A lone tryptophan sits at one end of this binding site on Protein Abitram from Coleoidea, next to strands carrying hydrophobic side chains and loops rich in lysine and arginine. The binder is a 63-residue minibinder with two helices joined by a loop.

Target sequence: MASSLLAAKEDEGKNDEKNNANQTRRSVVERYYTCRYCIDVFKQKGEDQCILIHSNRVCIVTVAQSHSLFTQNHKVKNISFQVSQDINRMNNKVSGKSKRGAQWLGVNAPLCKVTSDGGKIFTLVSCVKGQLIEVNEALIENPNLILEKPQTEGYIAIVLPRLDEPALGTHNLLTEEQYQEKLKERQSETQNI

Starting binder: MTIKERFEIMDKQLMQYIARMKQGDYGGEADSPEYQQFLEEFDEFIVEYQLVQKALEAEEAAQ

The predicted pose of the binder on its target:
């Protein structure tokens, strides 16, 4: 009886604190970030990205779980931040002395190229208009982090929208509800086409 | 100190704040009062950083 009563009281108190302390059992992403989505980048079905928006407006650019990298079970051979002959996103990490300032990104600015084991190349973009703060150079040495821990150690880049951007650069991104609805629409369109 | 020199110092500070944020996000200290205080300081810093950046851009455009 006493052991059972203590367990029940702990469960009830745990439920009450669990409702208030639900944040302590959530992932770090759920506690400090709001997820927003950019889908079908360049009108390419399944080119989906997730943007983690910190309360301080710092944006973490990631790949969404609906991305074809996941849904088609690709394995990543390498990731490159050399996005064109003249642009390497790694050249932005110095405090500006050697590079004359930050790289300013539009929504569709390429950040990296992901090469699968099958040789298919995927381009990931900023999704957020703002200043490139850094790219995740760990992906060069350990590219599978992008699939294993996409919202944490496998992030792509950090971008900071200007203070004067409308909705701090997020008004063009889908909420979770809009994203799920778009995924349903995508499935319906694929079946009809 | 020039606006450019101030911004260069703040740019280095920004990278330190980013590194600390990632450490706390991945290191399991997300609930600590010290981390919460840090995030408040970081939010204030980002506002000042972007104001100084805007001032530097205005100065350079005037040249």
């Amino acid at each position: 009886m006493a052991s059972s009563l203590l367990a029940a009281k702990e469960d009830e108190g745990k439920n009450d604190e669990k409702n208030n302390a639900n944040q302590t059992r959530r992932s770090v992403v759920e506690r400090y970030y709001t997820c927003r989505y950019c889908i079908d980048v360049f009108k390419q079905k399944g080119e989906d990205q997730c943007i983690l928006i910190h309360s301080n407006r710092v944006c973490i650019v990631t790949v969404a779980q609906s991305h074809s990298l996941f849904t088609q079970n690709h394995k990543v051979k390498n990731i490159s931040f050399q996005v064109s002959q003249d642009i390497n996103r790694m050249n932005n990490k110095v405090s500006g002395k050697s590079k004359r300032g930050a790289q300013w990104l539009g929504v569709n600015a390429p950040l990296c190229k992901v090469t699968s084991d099958g040789g298919k190349i995927f381009t990931l973009v900023s999704c957020v208009k703002g200043q490139l703060i850094e790219v995740n150079e760990a992906l060069i040495e350990n590219p599978n982090l992008i699939l294993e821990k996409p919202q944490t150690e496998g992030y792509i880049a950090i971008v900071l929208p200007r203070l004067d951007e409308p909705a701090l650069g997020t008004h063009n991104l889908l909420t979770e509800e809009q994203y799920q609805e778009k995924l349903k629409e995508r499935q319906s369109e694929t079946q009809n086409i | 100190m020039t606006i450019k020199e101030r911004f260069e110092i703040m740019d280095k500070q920004l990278m330190q704040y980013i590194a600390r944020m990632k450490q706390g996000d991945y290191g399991g200290e997300a609930d600590s009062p010290e981390y919460q205080q840090f995030l408040e300081e970081f939010d204030e810093f980002i506002v000042e950083y972007q104001l100084v950046q805007k001032a530097l851009e205005a100065e350079e455009a005037a040249q």

Every structure and binding outcome here is a computer model's estimate, with nothing measured.

## Candidate 1: K12A

Lys12, on the binder's first helix, only grazes target Ser95. Trimming it to alanine leaves predicted binding about level, so the starting design remains the current lead. Ala12 makes no lasting contact, and the lysine seems to add little.

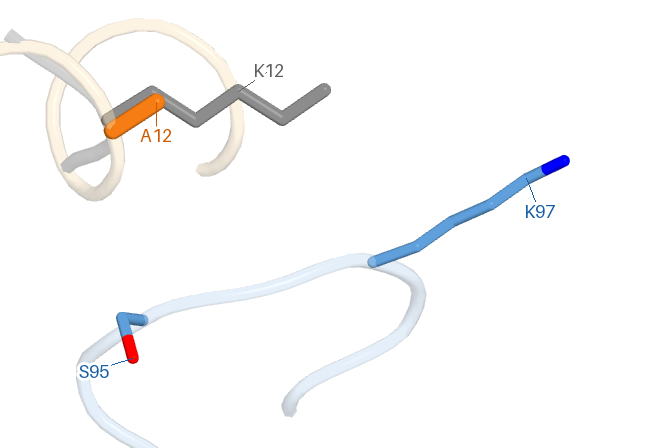
K12A near target Ser95 and Lys97, with the old side chain gray, the new one orange and target residues blue. The close-ups each come from a single predicted structure, whose polar contacts are dashed; the description keeps to bonds found in a majority of the models.

## Candidate 2: Q50F

On the second helix, binder Gln50 rests against target Leu160 and Leu163 and hydrogen bonds to the backbone of Pro161. Phenylalanine brings a large predicted loss and is dropped. The model cannot place this variant reliably. A ring might look suited to the leucines, but it cannot supply the hydrogen bond and may be too bulky.

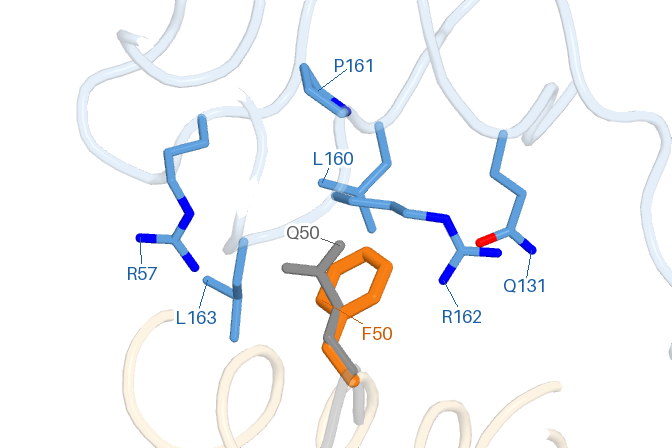
Q50F laid onto the earlier pose, with target residues including Leu160, Pro161 and Leu163.

## Candidate 3: Y26F

Binder Tyr26, late in the first helix, lies against target Thr152 and hydrogen bonds to its backbone. Removing the hydroxyl gives a predicted gain, and this becomes the current lead. Phe26 contacts target Thr152, Glu153 and Tyr155. Without a hydrogen bond to satisfy, the ring may settle more fully against this loop.

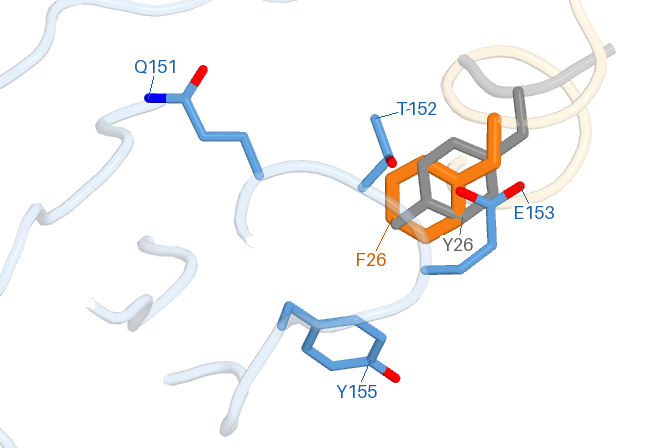
Y26F beside target Thr152, Glu153 and Tyr155.

## Candidate 4: E57M

Near the end of the second helix, binder Glu57 forms a salt bridge with target Arg162. With methionine the result is a predicted loss, so glutamate stays. Met57 finds no steady partner and the pose shifts: binder Met21 meets target His54, Val58 and Ile60, while binder Asp25 loses its hydrogen bond to target Tyr33. The charge pair probably helps hold the binder in position.

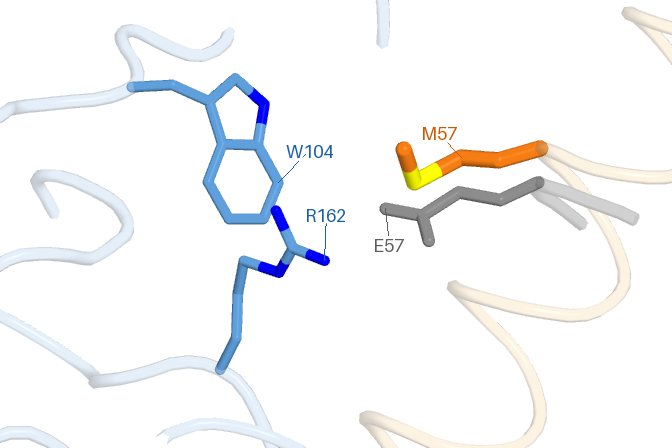
E57M with target Trp104 and Arg162.

## Candidate 5: F26M

This replacement swaps the binder ring lying against target Thr152, Glu153 and Tyr155 for a flexible chain. The predicted loss is large, and Phe26 is kept. In a shifted pose, Met26 merely brushes target Met1 and Leu6, and binder Lys22 no longer leans on target Tyr155. Hydrophobicity alone appears insufficient here.

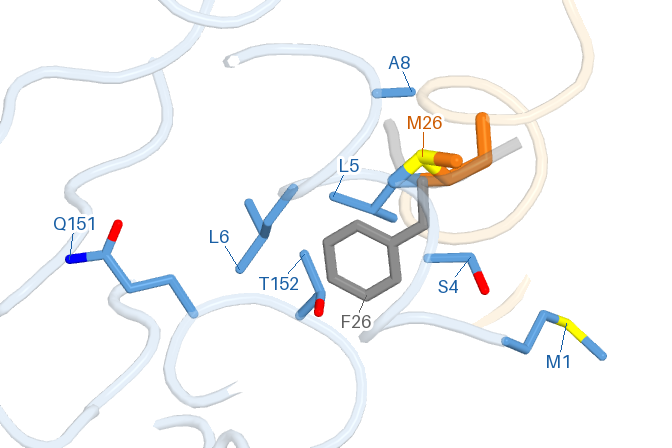
F26M with target residues including Met1, Leu6 and Thr152.

## Candidate 6: K22M

Binder Lys22, in the first helix, forms a salt bridge with target Glu134 and both hydrogen bonds to and lies along target Tyr155. Methionine produces a predicted loss and is not adopted. Met22 does nestle against target Ile60, Tyr155 and Ile158, but that greasy contact apparently cannot repay the lost polar interactions.

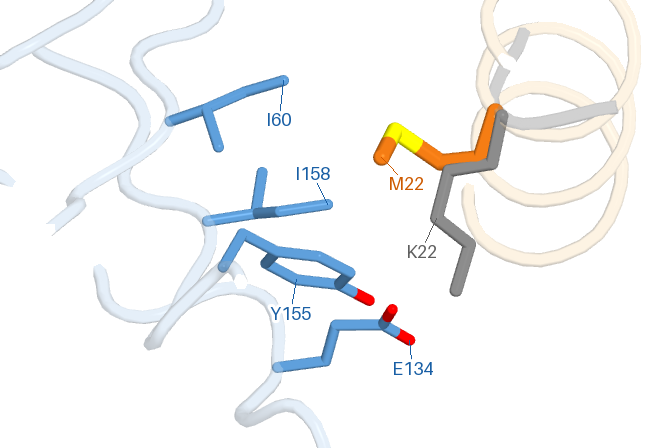
K22M among target Ile60, Glu134, Tyr155 and Ile158.

## Candidate 7: F42Y

Phe42, on the binder's second helix, makes only glancing contact with target Asn56 and Val58. Adding a hydroxyl causes a large predicted loss, leaving the current lead in place. Tyr42 sits more firmly against both residues, but the binder moves, and its Leu14, Met15 and Asp25 lose their packing against target Ile133, Glu134 and Tyr33, respectively. Making room for the hydroxyl may unseat the first helix.

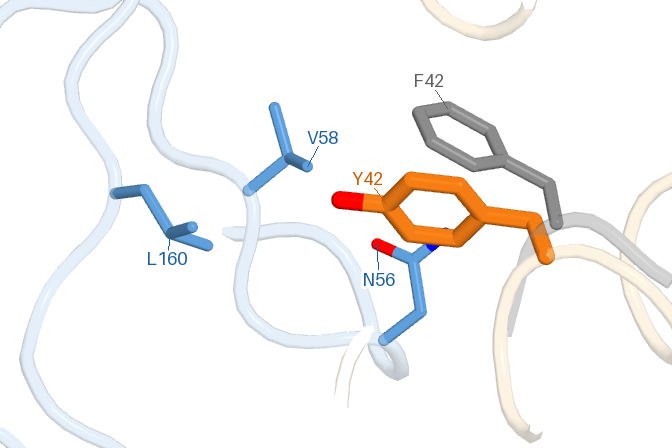
F42Y near target Asn56, Val58 and Leu160.

## Candidate 8: K4D

Binder Lys4, early in the first helix, just reaches target Ser98. Reversing its charge leads to a predicted loss, so lysine remains. Asp4 has no stable contact, and the distant binder loop loses its hydrogen bond to target Tyr32 and salt bridge to target Arg31. The local contacts do not explain this result.

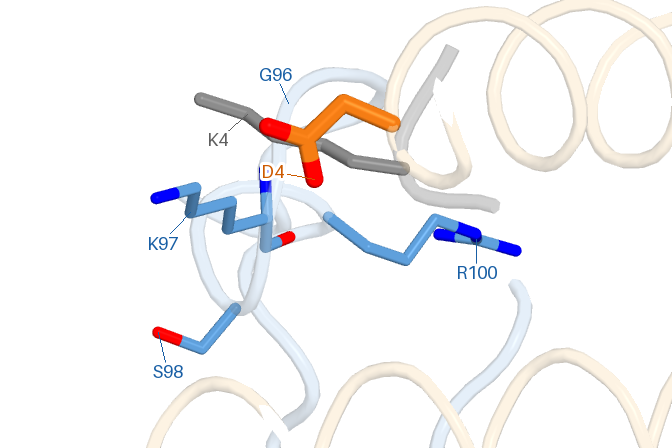
K4D near target Lys97, Ser98 and Arg100.

## Candidate 9: E57L

Here leucine replaces the binder glutamate paired with target Arg162. A predicted loss follows, and the candidate is set aside. Leu57 touches target Lys99 instead, while contacts elsewhere drop out, including binder Leu39 against target Tyr32. Since methionine also falls short, the negative charge is probably what matters.

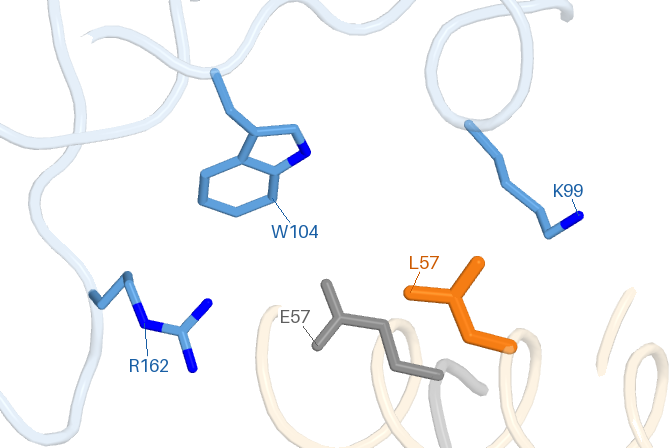
E57L with target Lys99, Trp104 and Arg162.

## Candidate 10: E60M

Glu60, near the binder's C-terminus, skims target Ser98 and Arg100. Methionine yields neither a clear predicted gain nor a loss, and the current lead stands. Met60 holds no steady contact, suggesting that this position, unlike 57, lies outside the working interface.

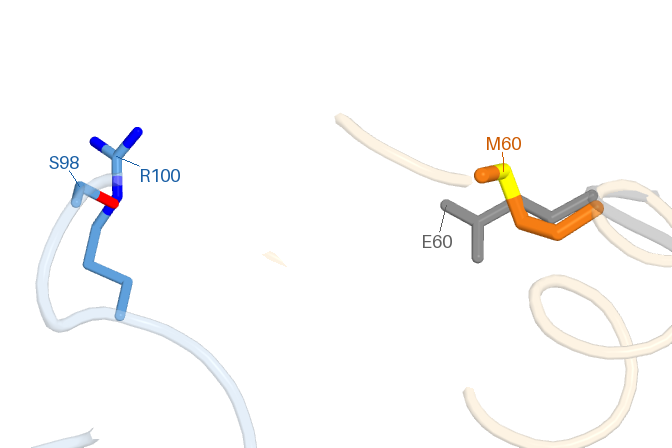
E60M near target Ser98 and Arg100.

## Candidate 11: F7Q

Binder Phe7, on the first helix, rests against target Arg100. The prediction is essentially unchanged with glutamine, which is not carried forward. Gln7 only grazes target Ser95 and Gly96, so the contact between ring and arginine looks dispensable.

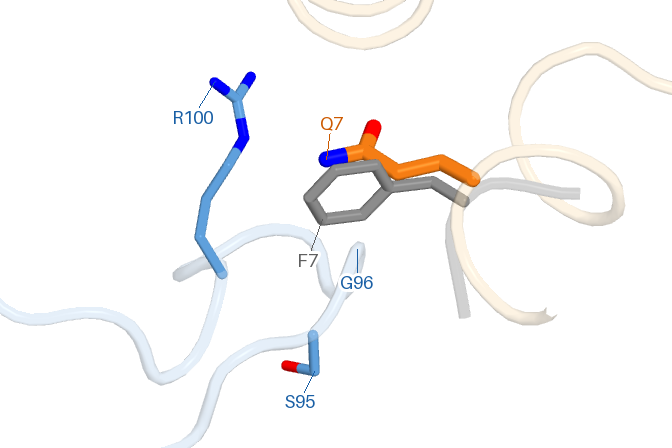
F7Q with target Ser95, Gly96 and Arg100.

## Candidate 12: F26L

Leucine now takes the place of binder Phe26, which contacts target Thr152, Glu153 and Tyr155. The model returns a predicted loss, so the ring stays. Leu26 keeps Thr152 and Glu153 but misses Tyr155. Of the four residues tried here, only phenylalanine reaches that tyrosine, which suggests a preference for a flat ring without a hydroxyl.

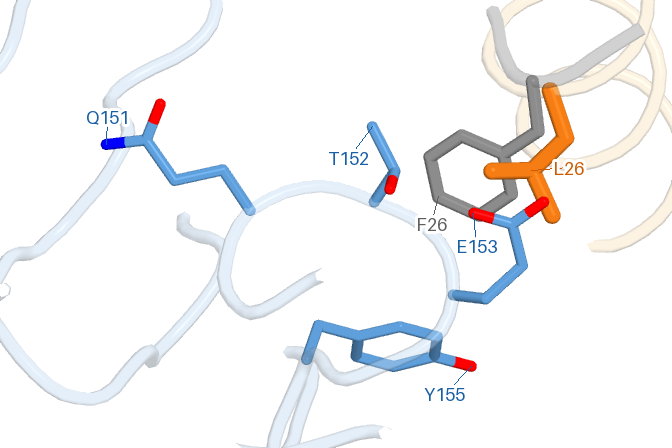
F26L beside target Thr152, Glu153 and Tyr155.

## Candidate 13: D43L

Binder Asp43, in the second helix, sits against target Asn56 in the current lead. Leucine incurs a large predicted loss and is discarded. No trustworthy pose emerges, so any explanation is tentative. The aspartate pairs with target Arg57 in the starting design, hinting that this polar patch is a poor home for a hydrophobic side chain.

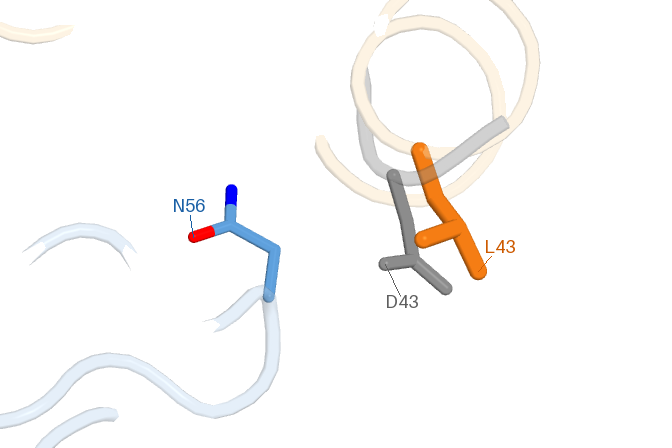
D43L laid onto the earlier pose, beside target Asn56.

## Candidate 14: Y35V

Early in the second helix, binder Tyr35 lies against target Tyr32. Valine registers a predicted loss and is not kept. Val35 only brushes target Val28, the pose shifts, and binder Asp25 loses its packing with target Tyr33. Valine is probably too short to replace the aromatic contact, and it also suits helices less well.

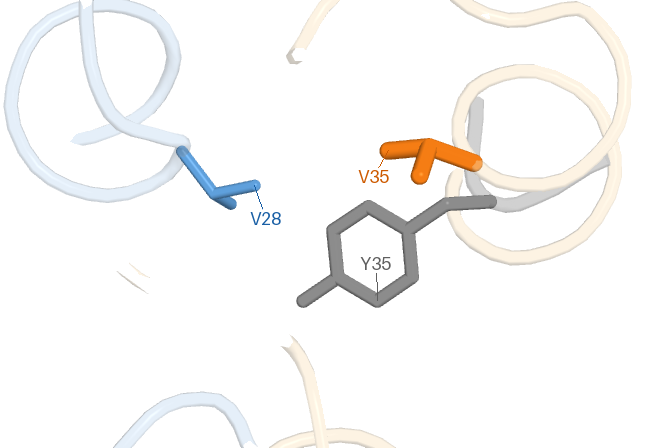
Y35V near target Val28, with the old binder laid onto the new pose.

## Candidate 15: F7Y

This replacement adds a hydroxyl to binder Phe7, the ring resting on target Arg100. It delivers a predicted gain and joins Y26F in the current lead. Yet Tyr7 makes only faint contact with target Gln131, and binder Met15 loses touch with target Ile133. These contacts do not account for the improvement.

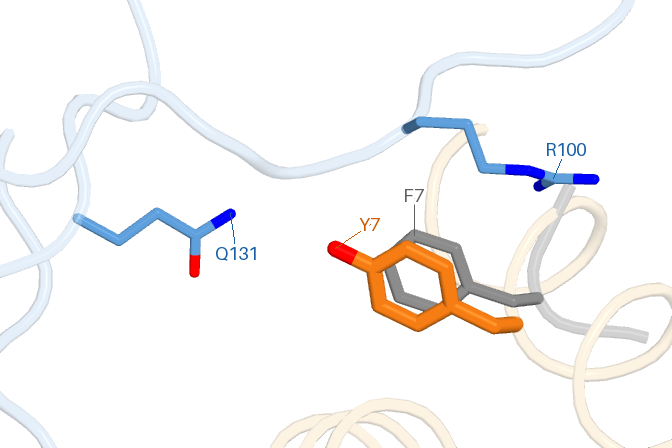
F7Y with target Arg100 and Gln131.

## Candidate 16: Q16E

Binder Gln16, midway along the first helix, has no lasting contact with the target. Predicted binding holds about steady with glutamate, so the current lead is unchanged. Glu16 likewise finds no partner, which probably explains the tolerance. Binder Met15 and Ile18 pick up target Ile133 and Val58, respectively, without evident benefit.

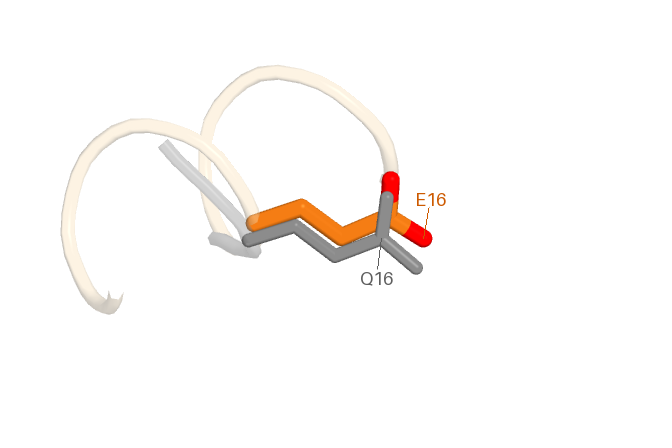
Q16E, with no target residue close enough to be drawn.

## The final design and what the target wants

The best design is candidate 15, which carries Y26F and F7Y. It shows a predicted gain over the start, with a confidently modelled interface.

Final binder: MTIKERYEIMDKQLMQYIARMKQGDFGGEADSPEYQQFLEEFDEFIVEYQLVQKALEAEEAAQ

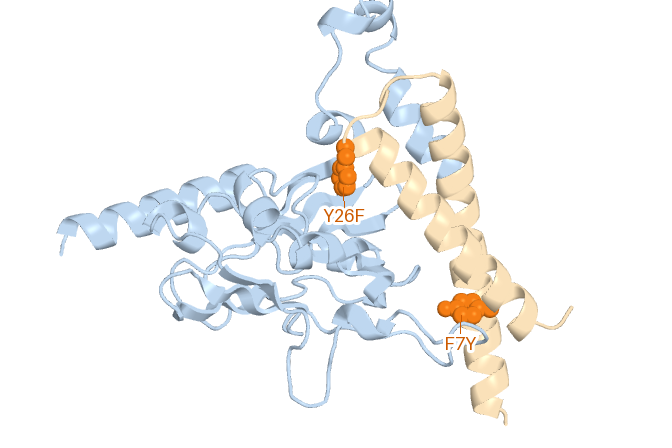
The final complex, with the target pale blue, the binder pale orange and the changed side chains, Tyr7 and Phe26, as orange spheres.

The predictions favor a hydrophobic center held by specific polar contacts. In the final model, binder Leu14 and Ile18 cover target Ile133, and binder Ile46 and Tyr49 cover target Leu160. Binder Gln53 lies against the target's tryptophan, Trp104, and hydrogen bonds to target Gln131. None of these binder positions is varied, so their importance is inferred from structure alone.

Among the binder positions tested, the predictions favor Lys22 opposite target Glu134, Glu57 opposite target Arg162, Gln50 for the backbone of target Pro161, and a small polar Asp43 beside target Asn56. They also favor particular rings on the binder: phenylalanine at 26 and 42, and tyrosine at 35 and, for unclear reasons, at 7. Positions 12, 16 and 60 tolerate the replacements tried.

The changes to avoid are hydrophobic replacements for those polar anchors, aliphatic side chains at 26 or 35, a hydroxyl at 42 and aspartate at 4. As K22M and F42Y suggest, extra local packing can still lower predicted binding when it costs a charge pair or displaces the rest of the binder.